# Nanobody variants against proteinase inhibitor I13

Target, proteinase inhibitor I13 from Asteraceae: MNKVCAWMINTGKDSWPELVGAKGEAAAATIEKENPLVNAIVILEGTPTPRDFRCDRVWVWVNDKGVVTRTPIIT

Starting nanobody, numbered sequentially along the chain: QVQLVESGGGLVQVGGSLRLSCVVSGSTSRYGLMGWYRQAPGKRREMVADISFTGRAGYAGSVKGRFTISRDNAKKTSYLQMNNVKPEDTGVYYCRLLSYRDYWGQGTQVTVSS

All structures, and all judgments of how a change affects binding, are computed rather than measured.

## Y100P

For Y100P in the binder's CDR3, predicted binding moves downward. Y100 forms backbone-to-backbone hydrogen bonds with target strand residues V42 and L44, whereas the variant cannot be placed reliably on the target. Proline lacks an amide hydrogen and restricts the backbone, which probably disrupts this pairing.

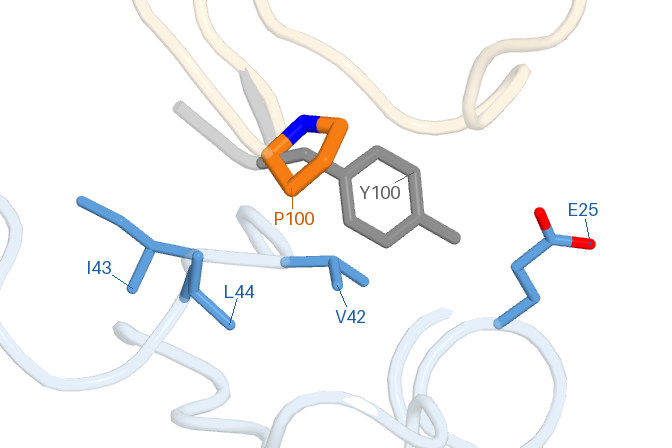
Y100P near target E25, V42, I43 and L44, with the old side chain gray, the new one orange and target residues blue. Throughout, dashed lines are the polar contacts of just the one model drawn; the description keeps to bonds found in a majority of the models.

## L33Y

Once L33Y is introduced in CDR1, the modelled interaction weakens. L33 rests against target I41, but tyrosine yields no dependable binding mode. The larger ring may not fit this nonpolar contact.

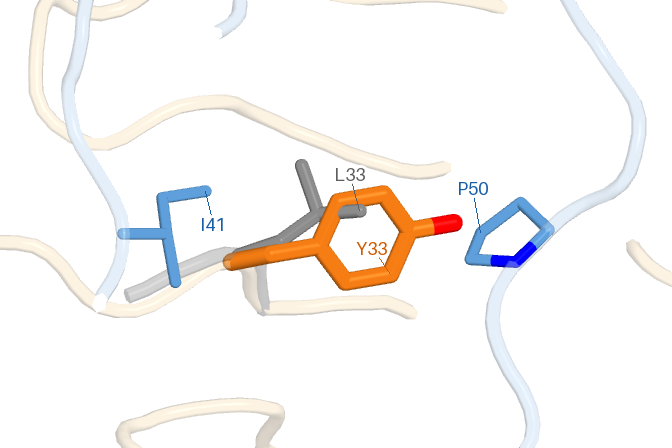
L33Y laid onto the earlier design's pose, with target I41 and P50.

## F53G

The effect of F53G in CDR2 is favorable for predicted binding. F53 lies against target E32 and N39; G53 instead hydrogen-bonds to N39 through its backbone. Binder Y31 gains a backbone hydrogen bond to N39, L33 reaches target P50, and S52 bonds to target D56, although binder R56 loses its bond to the target L37 backbone. Removing the ring plausibly lets the loop settle closer to this polar surface. The variant becomes the current lead.

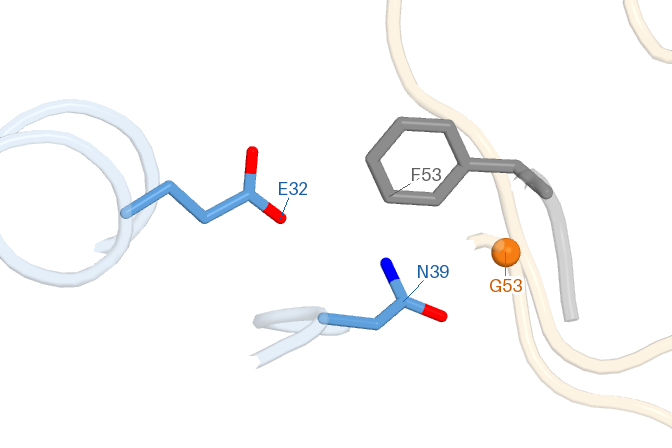
F53G with target E32 and N39.

## R56L+L98I

What R56L+L98I does to predicted binding is strengthen it greatly. In CDR2, leucine retains arginine's backbone hydrogen bond to target R54 and its packing against target D56. In CDR3, I98 touches the same hydrophobic target residues as L98: I43, P50 and W59.

Elsewhere, binder R30 bonds to the target A40 backbone, L33 meets target R54, and the Y100 backbone bonds to target T47. The interface may seat more snugly, but the gain cannot be assigned to either change alone. Both are carried forward in the current lead.

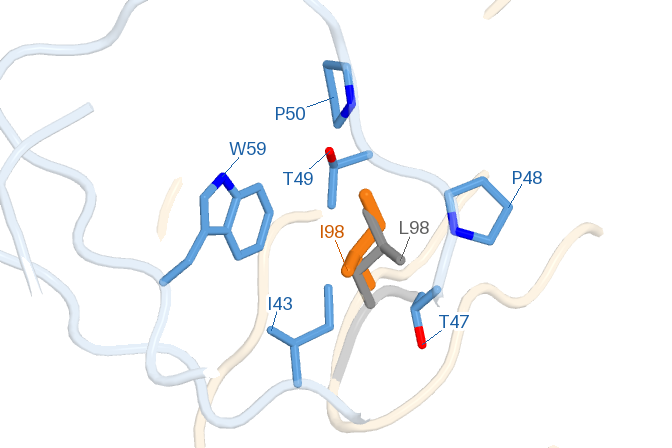
L98I with target I43, T47, P48, T49, P50 and W59.

## S29H+S52L

Under S29H+S52L, predicted binding is worse. Histidine keeps the CDR1 serine's hydrogen bond to target E25. In CDR2, leucine gives up the bond from S52 to target D56 and lies against target N39, R54, D56 and R57. Binder R30 loses target A28 and A40, and L33 loses target R54. A nonpolar group among these polar residues is a plausible cost, though the two changes are not separated.

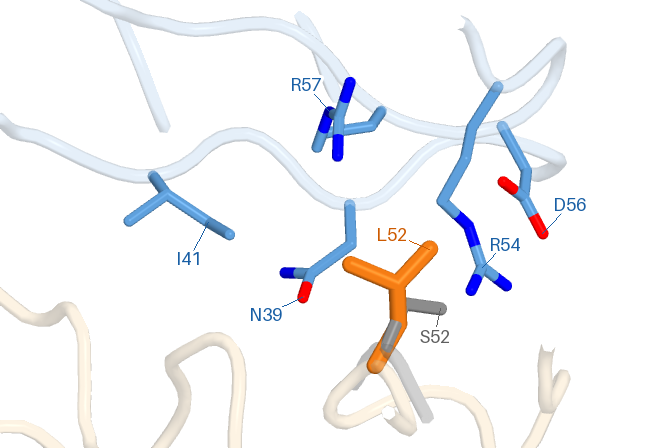
S52L with target N39, I41, R54, D56 and R57.

## D102Y

With D102Y in CDR3, computed binding declines. D102 only grazes target T47 and P48, while tyrosine packs against both. The contacts do not explain why this fuller packing fares worse.

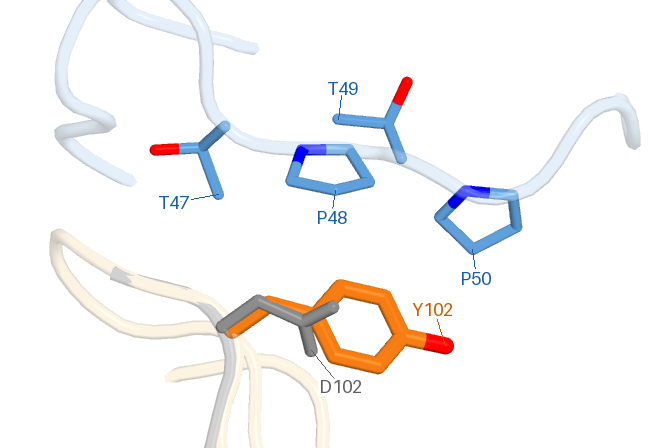
D102Y with target T47, P48, T49 and P50.

## D102M

Once D102M is introduced, the predicted interaction persists essentially unaltered. Methionine replaces aspartate's marginal contacts with packing against target P48. The negative charge therefore appears dispensable, and extra packing here brings no evident gain. The current lead keeps D102.

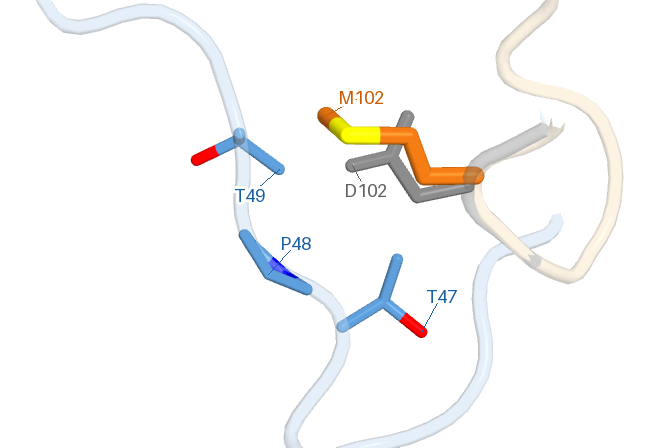
D102M with target T47, P48 and T49.

## Y31R

The effect of Y31R in CDR1 is roughly neutral for modelled binding. Y31 skims target N39 and I41, whereas arginine forms a salt bridge with target E32 and a backbone hydrogen bond to N39. However, binder R30 loses its own salt bridge to E32 and its contact with target A28, and S29 loses its bond to target E25. Gains and losses seem to cancel, and Y31 stays.

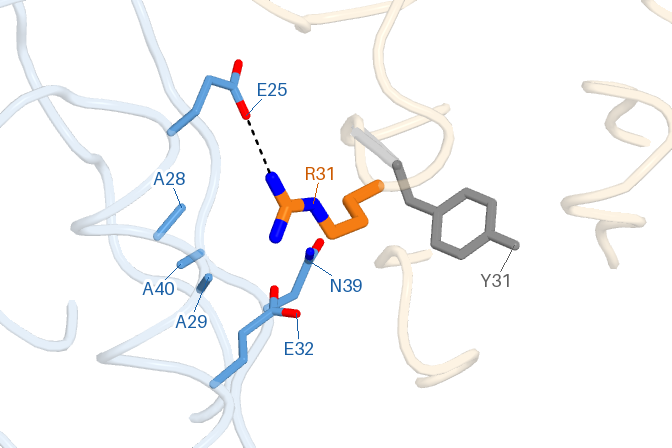
Y31R with target E25, A28, A29, E32, N39 and A40.

## L56K

L56K is predicted to weaken binding sharply. Lysine keeps leucine's backbone bond to target R54 and its packing on target D56, but forms no salt bridge with that aspartate. Binder L33 loses target R54, and binder T54 loses target V38. A compact nonpolar side chain may support the surrounding contacts better than a flexible charged one.

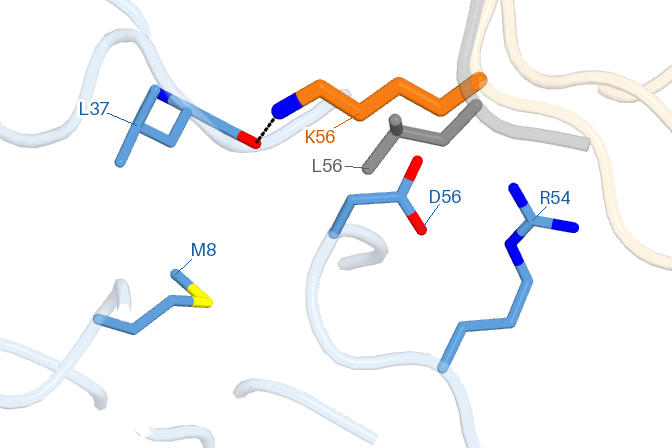
L56K with target M8, L37, R54 and D56.

## S52R

Under S52R, predicted binding is far worse. S52 fits against target N39 and hydrogen-bonds to target D56; with arginine, no credible complex emerges. Although D56 offers an opposite charge, arginine is probably too long for the site and may be repelled by target R54 and R57.

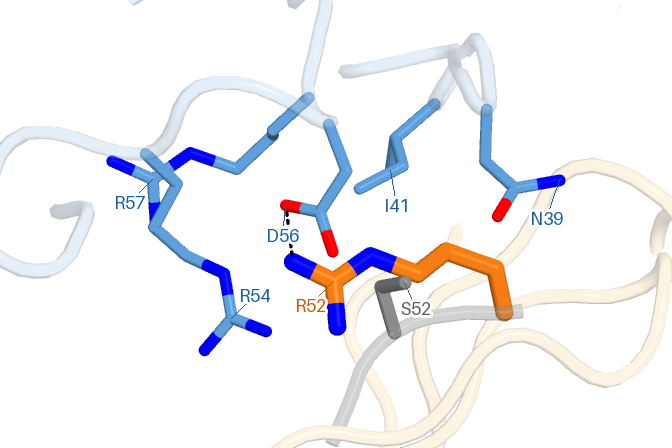
S52R with target N39, I41, R54, D56 and R57.

## G53T

For G53T, computed binding falls steeply. Threonine retains glycine's backbone hydrogen bond to target N39 and adds another through its side chain. Yet neighboring binder T54 loses its packing on target V38 and N39, and L33 loses target R54. Since phenylalanine also fares worse than glycine, the loop probably needs the close approach or backbone freedom that glycine allows.

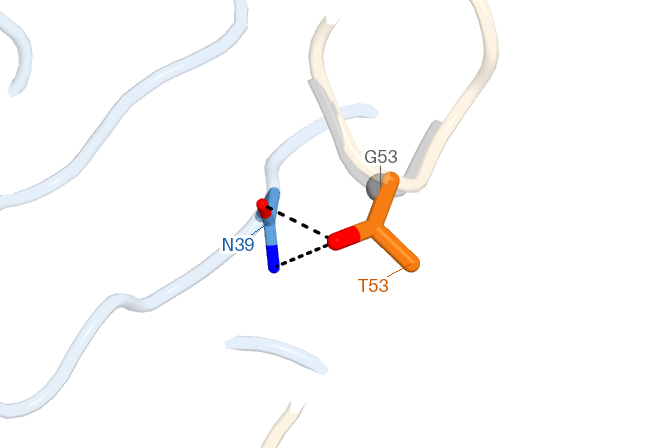
G53T with target N39.

## R96Y

Once R96Y is introduced in CDR3, the modelled interaction weakens greatly. R96 hydrogen-bonds to the backbone of target P48, whereas tyrosine merely brushes target P50. Binder D102 gains packing on target T47, but R30 and L33 lose target A40 and R54, respectively. Arginine's reach to a backbone carbonyl likely helps anchor the loop.

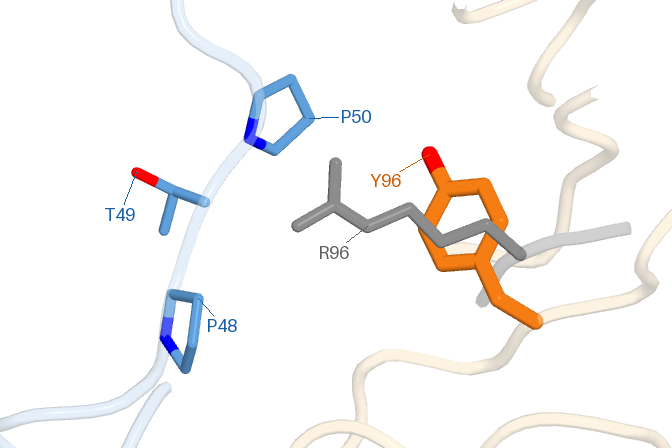
R96Y with target P48, T49 and P50.

## Y31G

The predicted effect of Y31G is about neutral. Tyrosine's light contacts with target N39 and I41 shrink to a light contact with N39, and binder R30 loses its bond to the target A40 backbone. Together with Y31R, this suggests that the side chain at position 31 contributes little overall. The current lead is unchanged.

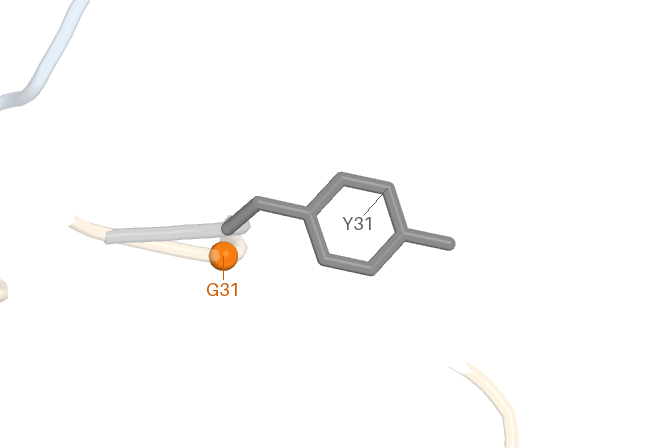
Y31G, with no target residue close enough to be drawn.

## L56S

L56S is expected to weaken binding substantially. Serine keeps the backbone bond to target R54 and exchanges leucine's packing on target D56 for a hydrogen bond. Binder D102 gains contact with target T47, but, as with lysine, L33 loses target R54 and binder T54 loses target V38. The shared pattern suggests that leucine's nonpolar bulk matters more than a polar partner for D56.

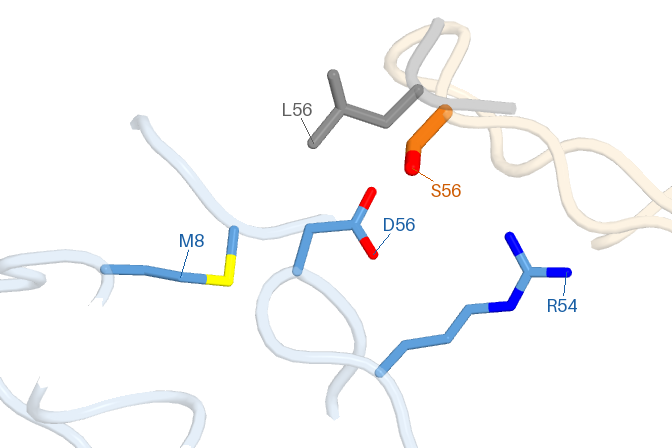
L56S with target M8, R54 and D56.

## G58Q

Under G58Q in CDR2, predicted binding is better. Glycine makes only slight contact with target R54, while glutamine packs along it and hydrogen-bonds to target D52. A long, neutral polar side chain appears well suited to this pair of opposite charges. The variant becomes the current lead.

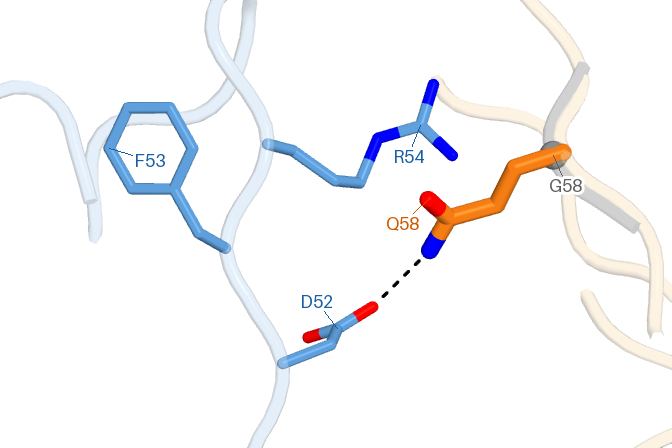
G58Q with target D52, F53 and R54.

## L56R+Q58Y

With L56R+Q58Y, computed binding drops sharply. The binder shifts on the target. Arginine loses leucine's backbone bond to target R54, instead bonding to target N39 and the P36 backbone and lying against target L37 and D56. Tyrosine still packs on R54 but lacks glutamine's bond to target D52.

Binder Y31 gains contacts with target E25, A28 and A29, and binder D50 moves away from the like-charged target D52. However, L33 loses target R54, and S52 loses its bond to target D56. The shift seems to sacrifice more useful contacts than it creates, though neither change can be singled out.

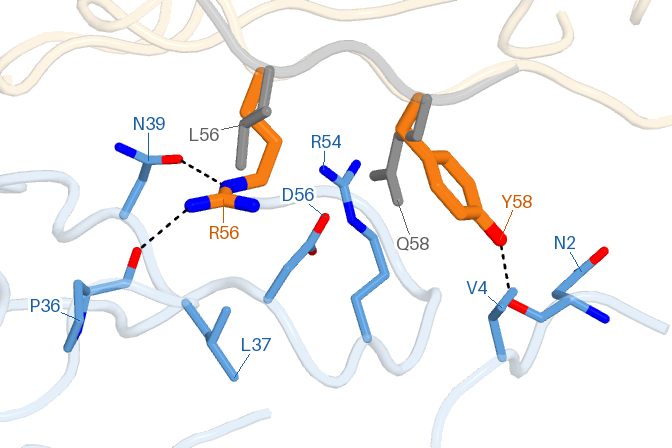
L56R+Q58Y, with the old binder laid onto the new pose, near target N2, V4, P36, L37, N39, R54 and D56.

## Final design

The best design carries F53G+R56L+G58Q+L98I. It has a confidently modelled interface and is predicted to bind far better than the starting nanobody.

Final sequence: QVQLVESGGGLVQVGGSLRLSCVVSGSTSRYGLMGWYRQAPGKRREMVADISGTGLAQYAGSVKGRFTISRDNAKKTSYLQMNNVKPEDTGVYYCRLISYRDYWGQGTQVTVSS

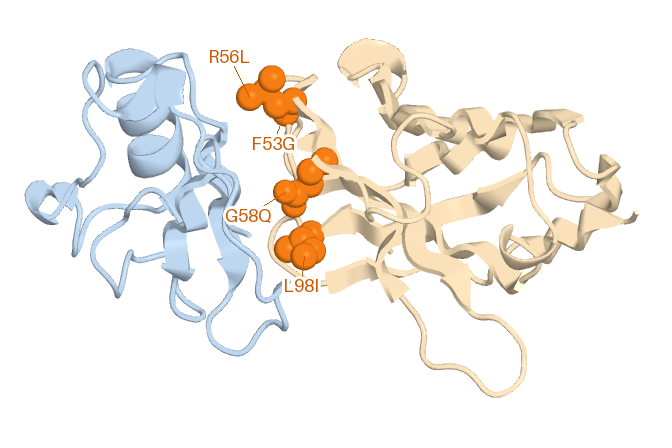
The whole final complex, with the target pale blue, the binder pale orange and side chains that differ from the start as orange spheres.

## What the predictions favor

In CDR3, the predictions favor a backbone at position 100 that can pair with target V42 and L44, arginine at 96 to reach the target P48 backbone, and an aliphatic residue at 98 against target I43, P50 and W59. In CDR1, leucine at 33 suits target P50 and R54.

In CDR2, they favor a small hydrogen-bonding serine at 52 and glycine at 53, near target N39 and D56. Leucine is preferred at 56, against target D56, and glutamine at 58, spanning target D52 and R54. Binder T54 and the salt bridge from binder D50 to target R54 also contribute contacts, but neither position is varied.

The predictions disfavor proline at 100, tyrosine at 33, 96 or 102, bulk at 52 or 53, and charged or small polar residues at 56. Position 31 is tolerant, and 102 accepts methionine without benefit. An added hydrogen bond or salt bridge offers no predicted gain in the variants where neighboring CDR1 and CDR2 contacts are given up and no further support is gained.